Shaping an antibody against a Streptomyces ArsR family regulator

The target is an ArsR family transcriptional regulator from Streptomyces, or possibly one domain of it. Its site is a loop flanked by helices, with strands alongside, and the binder is an antibody Fv with a heavy and a light chain.

Target sequence: MSARMEAATPAVRRAVRALFTEQPYRHLGTGEVLAYCQAHGATSCRLLVRQVLEALAASGLLERLGPDNGRVYRLIRAEDGR

Starting design: VH: QVQLKESGPGLVAPSQSLSITCTVSGFSLTSYDVNWVRQPPGKGLEWLGMIWPDGLTFYNSALKSRLSISKDNSKSQVFLKMNSLHTDDTARYYCARELRTYLDYWGQGTTLTVSS VL: DIQMTQSPASLSASVGETVTITCRASGNIYKALAWYQQKQGKSPQLLVYYADKLEDGVPSRFSGSGSGTQYSLKINSLQPEDFGSYYCQHSLLPPWTFGGGTKLEIK

Backbone model:
Amino acid sequence: MSARMEAATPAVRRAVRALFTEQPYRHLGTGEVLAYCQAHGATSCRLLVRQVLEALAASGLLERLGPDNGRVYRLIRAEDGR
Amino acid sequence: QVQLKESGPGLVAPSQSLSITCTVSGFSLTSYDVNWVRQPPGKGLEWLGMIWPDGLTFYNSALKSRLSISKDNSKSQVFLKMNSLHTDDTARYYCARELRTYLDYWGQGTTLTVSS
Amino acid sequence: DIQMTQSPASLSASVGETVTITCRASGNIYKALAWYQQKQGKSPQLLVYYADKLEDGVPSRFSGSGSGTQYSLKINSLQPEDFGSYYCQHSLLPPWTFGGGTKLEIK
Repeated sequence: MSARMEAATPAVRRAVRALFTEQPYRHLGTGEVLAYCQAHGATSCRLLVRQVLEALAASGLLERLGPDNGRVYRLIRAEDGR
Repeated sequence: QVQLKESGPGLVAPSQSLSITCTVSGFSLTSYDVNWVRQPPGKGLEWLGMIWPDGLTFYNSALKSRLSISKDNSKSQVFLKMNSLHTDDTARYYCARELRTYLDYWGQGTTLTVSS
Repeated sequence: DIQMTQSPASLSASVGETVTITCRASGNIYKALAWYQQKQGKSPQLLVYYADKLEDGVPSRFSGSGSGTQYSLKINSLQPEDFGSYYCQHSLLPPWTFGGGTKLEIK
């Protein structure tokens, strides 16, 4: 990960968390999250978005679904399992 | 209280463009997605596209080169444009509110006839 | 893109019968599936969301089920108001797609 990508990571993480907390029922792929991040000025880098999504899935915030070439993410909701 | 109403030209010639307006009440376009769906006479439903509260749009893959969805939040209006009309575009056009990725309120629809 | 194959295309049944309509997705949709009812000359109405959850006001004789790629809508003890067309739709990732529909007619 480049130094430029590392510097942008906190803003991208905040934008991605905001998206999923605002849209807690939605299934989103990297492309949809990238479009959101671009529209909100967080990043235009697809690689960075993918890395943030994978990190949030590893930390237990997001559920990671689907095959490696067609991944879908959604918010893990503790109370109702959605 | 939640209402959506489609308004369009009714009859257009092939190769021209369609513009349909969805006027909503009882909810804010800054809080809910709106989807467009069409239904040719005697046939099934076809999803056309959606617009998110922040203005992001997504489209039916087969039609995306001819479709444009936009909105005016302050007027509570969502717009569907379709270019290069064919007779196959003859259908009833609906707008629908999306709640939690599902279409919970639908307009009554407006009929478009494409005929020379 | 995910395609939805709905069957049967048409179905005749009598009041009081139980019927089942099915949808198959071309890939796993993780229960991101809705069922809509459309009565003749009317707009569609949401019946079931997230594969098996009833929308408010929908009678309990309707039930949805399924996971992965296979989904069903069951209507127990058909009533006269249940005749019309039924559509499934996935809501996983755009583009969203509907099944081809099932026309439920009175026998």

All structures and binding outcomes here are computed from models, not measured. Numbering runs sequentially along each chain. Residues marked heavy or light are the antibody's, and all others are the target's. Each step alters the working design, the best so far, and is compared with it.

Which direction does binding move with valine in place of heavy Leu56, methionine in place of light Tyr30 and arginine in place of light Pro94? The leucine rests on helical Ala35 and Tyr36, and the proline on Glu32. The tyrosine lies against Leu65 and hydrogen-bonds to the Gly66 backbone. Predicted binding moves sharply downward, and no reliable pose emerges. Methionine lacks tyrosine's hydroxyl, which may matter, but the three changes cannot be separated.

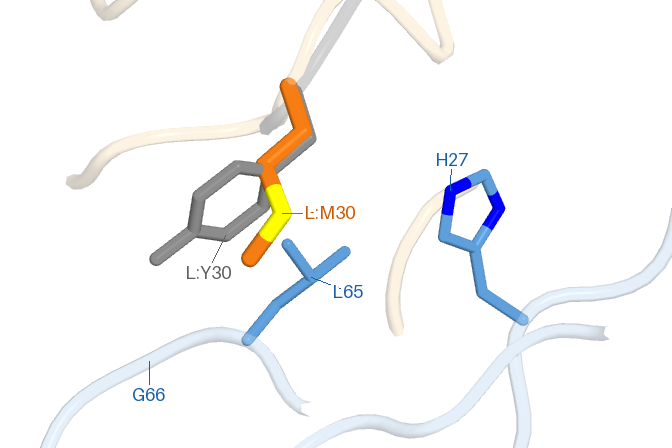
Methionine replacing light Tyr30 is laid onto the earlier pose near His27, Leu65 and Gly66, with the old side chain gray, the new orange and the target blue. Here and below, any dashes link polar atoms that lie close in one sampled model; the text counts only contacts that most of the models share.

What happens with asparagine in place of heavy Asp54, glutamate in place of heavy Arg100 and isoleucine in place of light Leu92? The old residues respectively hydrogen-bond to His40, lean on Tyr25, and touch His27 and Val72. Binding probably deteriorates badly. The model cannot place this variant with confidence, so the charge reversal at heavy 100 is only one suspect.

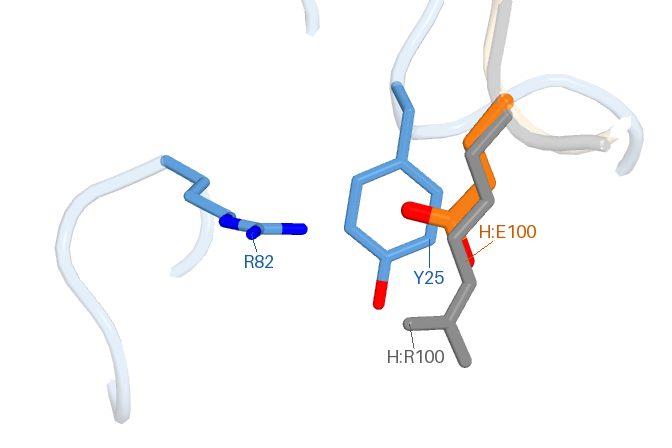
Glutamate replacing heavy Arg100 is laid onto the earlier pose beside Tyr25 and Arg82.

Is affinity lost with threonine in place of heavy Leu56 and leucine in place of light Tyr49? The first site meets Ala35 and Tyr36, while the second is a framework position without lasting target contact. Yes, much predicted affinity is lost, and the pose is uncertain. A polar threonine may suit this nonpolar patch poorly, or the framework tyrosine may support nearby loops.

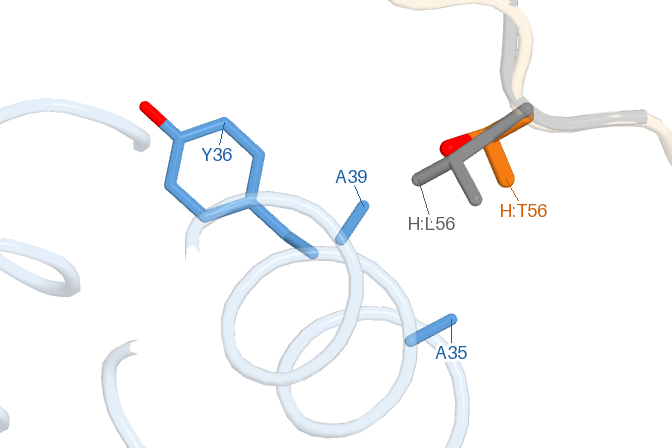
Threonine replacing heavy Leu56 is laid onto the earlier pose near Ala35, Tyr36 and Ala39.

Do glutamine in place of heavy Arg100, which lies on Tyr25, and histidine in place of light Pro94, which lies on Glu32, give better affinity? No, predicted affinity is poorer, with no trustworthy pose to explain it. Proline restricts the backbone, so removing it may loosen light CDR3.

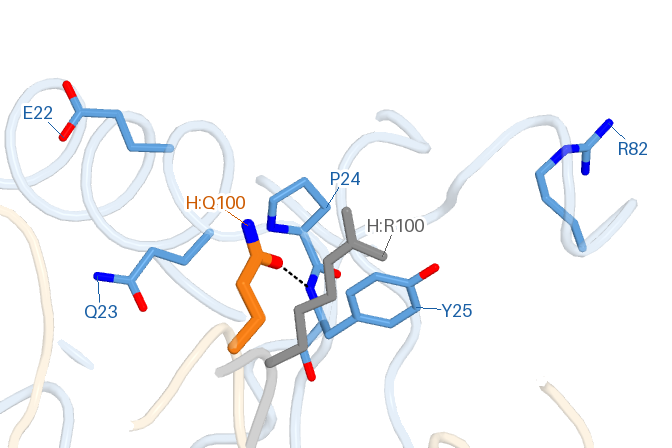
Glutamine replacing heavy Arg100 is shown with Gln23, Tyr25 and Arg82.

Do serine in place of heavy Asp54 and phenylalanine in place of light Tyr50 strengthen or weaken the complex? The old side chains hydrogen-bond to His40 and Arg74, respectively. The modelled complex strengthens, and this becomes the working design. Both bonds disappear and the new residues only graze the target, while heavy Asp33 gains a hydrogen bond to Gln23 and light Leu92 leaves Val72. These contacts hardly explain the gain, though an uncharged serine may be cheaper to shield from water.

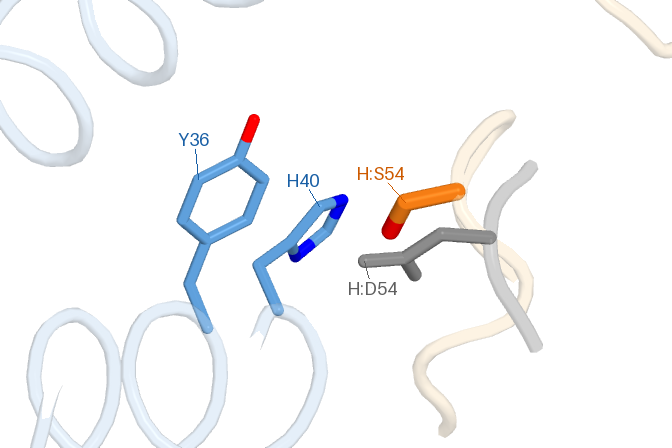
Serine replacing heavy Asp54 is shown with Tyr36 and His40.

Where does binding go with isoleucine in place of heavy Leu56, on Ala35 and Tyr36, and arginine in place of light Pro94, on Glu32? It goes downward in the prediction. Isoleucine also reaches Ala39 and arginine forms a salt bridge with Glu32, but light Leu93 loses His27, Leu28 and Gly29. The new charge pair may not repay the disturbed packing next door.

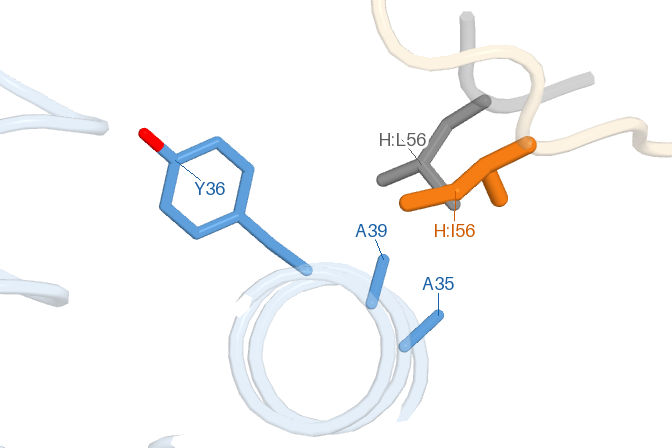
Isoleucine replacing heavy Leu56 is shown with Ala35, Tyr36 and Ala39.

What becomes of binding with proline in place of heavy Asp33, glutamine in place of heavy Asp104 and glycine in place of light Ser91? Only the first has steady contacts, a salt bridge with Arg26 and the bond to Gln23. Binding probably deteriorates greatly, and no dependable pose remains. Proline's side chain can make neither interaction, and both proline and glycine can alter loop shape.

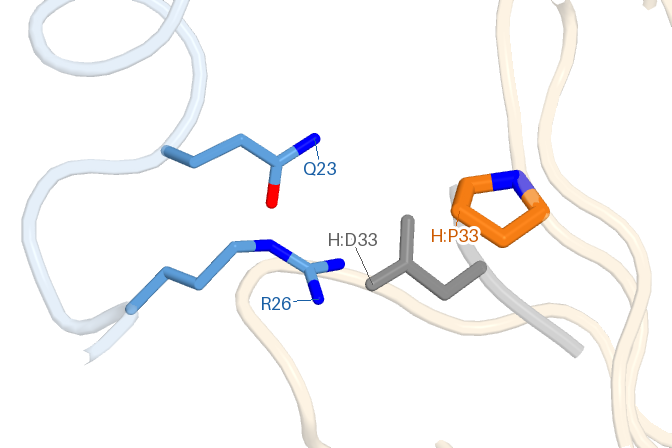
Proline replacing heavy Asp33 is shown with Gln23 and Arg26.

Is affinity lost with phenylalanine in place of heavy Trp52, isoleucine in place of heavy Pro53 and phenylalanine in place of light Leu92? The tryptophan spans Leu19, Arg26 and Leu28, the proline brushes Gln23, and the leucine touches His27. Yes, the predicted loss is large, and the placement is unresolved. A smaller ring may cover tryptophan's patch poorly, though either accompanying change could be responsible.

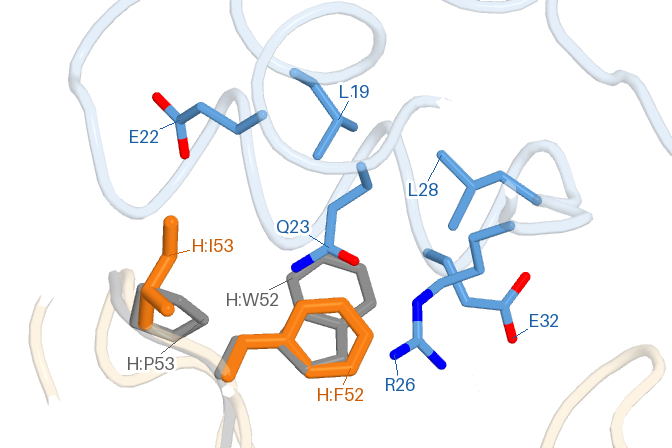
Phenylalanine and isoleucine replacing heavy Trp52 and Pro53 are laid onto the earlier pose near Leu19, Gln23, Arg26 and Leu28.

Do threonine in place of heavy Asp33 and lysine in place of heavy Arg100 give better affinity? The aspartate engages Gln23 and Arg26, and the arginine rests on Tyr25, close to the like charge of Arg82. Yes, predicted affinity is far better, and both changes carry forward. Threonine hydrogen-bonds to Arg26, while lysine keeps Tyr25 without the close approach to Arg82. Since heavy Glu98 already pairs with Arg26, a neutral second partner may suffice. Repulsion may also ease, but neither change is tested alone.

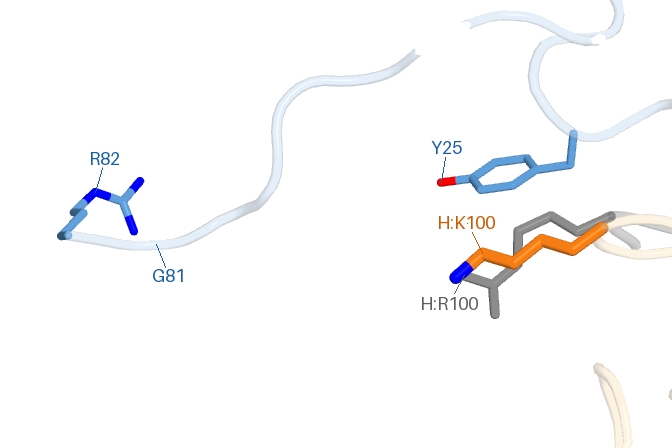
Lysine replacing heavy Arg100 is shown with Tyr25, Gly81 and Arg82.

Does the complex strengthen or weaken with valine in place of heavy Leu56 and tyrosines in place of light Phe50 and light Trp96? The leucine covers Ala35 and Tyr36, the phenylalanine now lies on Tyr25, and the tryptophan skims Arg26. It is predicted to strengthen, and all three changes join the working design. Light Tyr50 recovers its bond to Arg74, and light Tyr96 adds one to Arg26. Valine keeps leucine's partners, and its smaller size may let heavy Ser54 reach Tyr36 and heavy Phe58 reach Ala35. Valine's presence in the first step evidently did not rule it out.

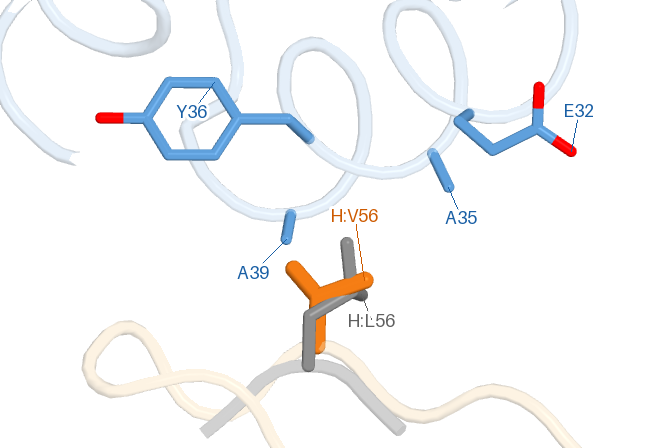
Valine replacing heavy Leu56 is shown with Glu32, Ala35, Tyr36 and Ala39.

Which way does binding move with methionine in place of heavy Thr101, which lies against Arg26, and arginine in place of light Tyr50, which bonds to Arg74? The computed direction is downward. Methionine adds contact with Tyr25, and salt bridges link the new arginine to Asp80 and heavy Asp104 to Arg82. However, the Arg74 bond goes and light Leu92 leaves Val72. Charge pairs on the target's probably flexible tail may be a poor trade for these.

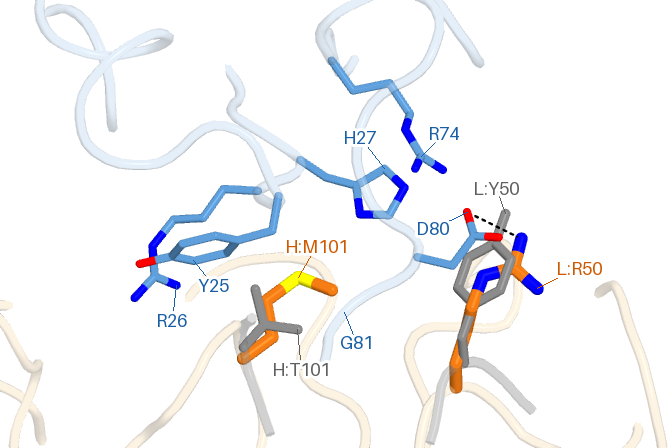
Methionine replacing heavy Thr101 and arginine replacing light Tyr50 are shown with Tyr25, Arg26, Arg74 and Asp80.

What happens with tyrosine in place of heavy Leu99 and arginines in place of heavy Lys100 and light Lys53? Only heavy Lys100 has a steady partner, Tyr25. Binding probably stays level, and the working design stands. Heavy Arg100 adds a hydrogen bond to Tyr25, perhaps offsetting the loss of light Tyr50's bond to Arg74. Heavy Tyr99 finds no partner, and light Arg53 only brushes the tail. In this setting, either basic residue seems acceptable at heavy 100.

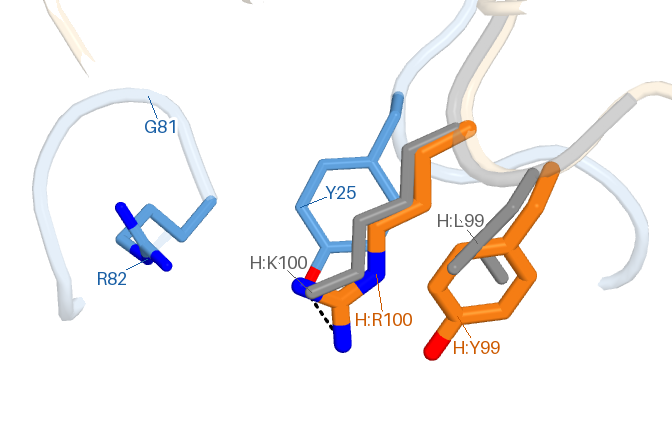
Arginine and tyrosine replacing heavy Lys100 and Leu99 are shown with Tyr25, Gly81 and Arg82.

Is affinity lost with phenylalanine in place of light Tyr50 and glycine in place of light Tyr96, whose hydrogen bonds go to Arg74 and Arg26? Yes, predicted affinity falls. Phenylalanine settles on Tyr25, glycine makes no steady contact, and heavy Thr33 also loses its bond to Arg26. Because the same phenylalanine was part of an earlier gain, the weakened hold on Arg26 seems the likelier cause.

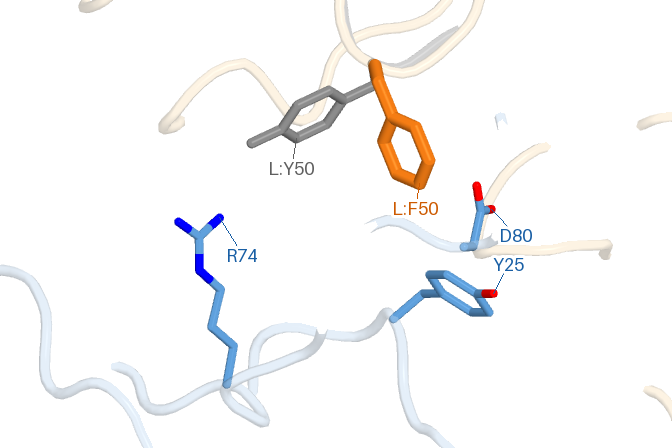
Phenylalanine replacing light Tyr50 is shown with Tyr25, Arg74 and Asp80.

Do leucine in place of heavy Val56, on Ala35 and Tyr36, and glycine in place of light Leu93, on Leu28 and Val72, give better affinity? No, computed affinity is poorer. Glycine makes a backbone hydrogen bond with His27 but gives up the nonpolar packing, a plausible cost. Heavy Leu56 keeps valine's partners, yet heavy Trp52 and Ser54 lose Tyr36, and light Tyr50 loses its bond to Arg74.

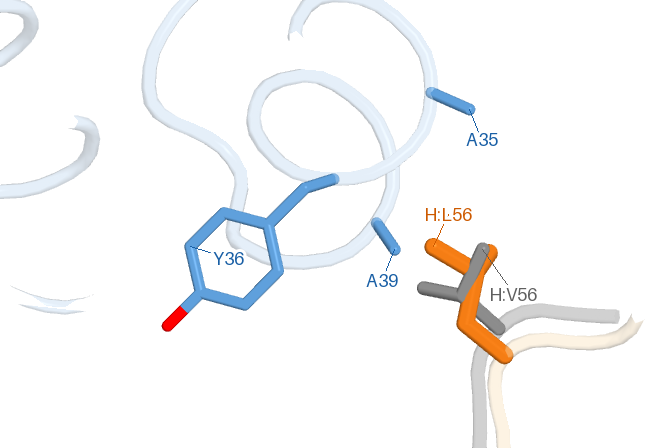
Leucine replacing heavy Val56 is shown with Ala35, Tyr36 and Ala39.

Do phenylalanine in place of heavy Leu99 and glutamate in place of light Lys53, two positions without steady target contact, strengthen or weaken the complex? They are predicted to do neither, and are not kept. Neither new side chain engages the target, which probably explains why even a charge reversal matters little.

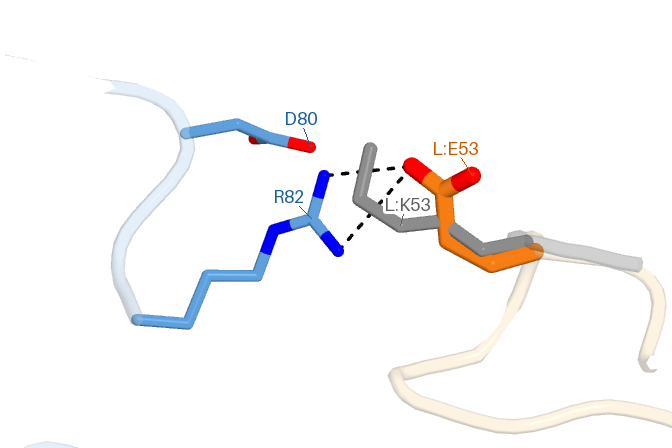
Glutamate replacing light Lys53 is shown with Asp80 and Arg82.

The best design overall comes from the tenth step, with a confidently modelled interface and far better predicted binding than the start. It differs by heavy Thr33, Ser54, Val56 and Lys100, and light Tyr96.

Final design: VH: QVQLKESGPGLVAPSQSLSITCTVSGFSLTSYTVNWVRQPPGKGLEWLGMIWPSGVTFYNSALKSRLSISKDNSKSQVFLKMNSLHTDDTARYYCARELKTYLDYWGQGTTLTVSS VL: DIQMTQSPASLSASVGETVTITCRASGNIYKALAWYQQKQGKSPQLLVYYADKLEDGVPSRFSGSGSGTQYSLKINSLQPEDFGSYYCQHSLLPPYTFGGGTKLEIK

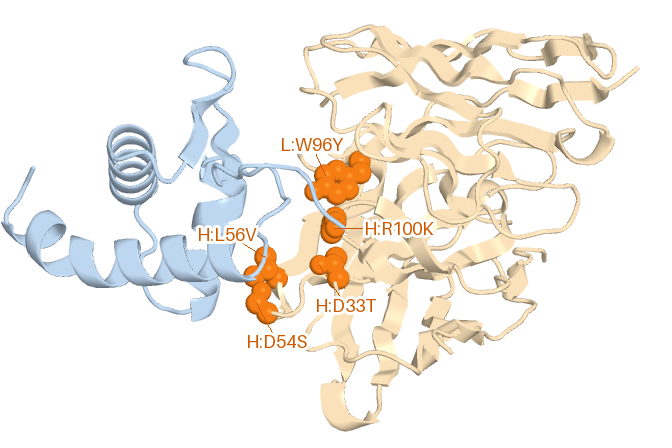
The final complex shows the target in pale blue, the binder in pale orange and the side chains that differ from the start as orange spheres.

The predictions favor a binder that surrounds Arg26, with an acid at heavy 98, hydroxyls at heavy 33 and light 96, and packing from heavy Thr101 and the broad ring of heavy Trp52. Along the helix they favor a small neutral residue at heavy 54, a compact nonpolar one at heavy 56 and an aromatic at heavy 58. Tyr25 appears to suit a long basic side chain at heavy 100. Light Leu92 and Leu93 cover His27, Leu28 and Val72, with light Pro94 beside them on Glu32, while light Tyr30 and Tyr50 bond to the Gly66 backbone and Arg74.

Because the changes came in groups, these preferences remain inferences. The predictions discourage stripping away partners of Arg26, replacing light Pro94, putting glycine in light CDR3, and trading established packing for new salt bridges.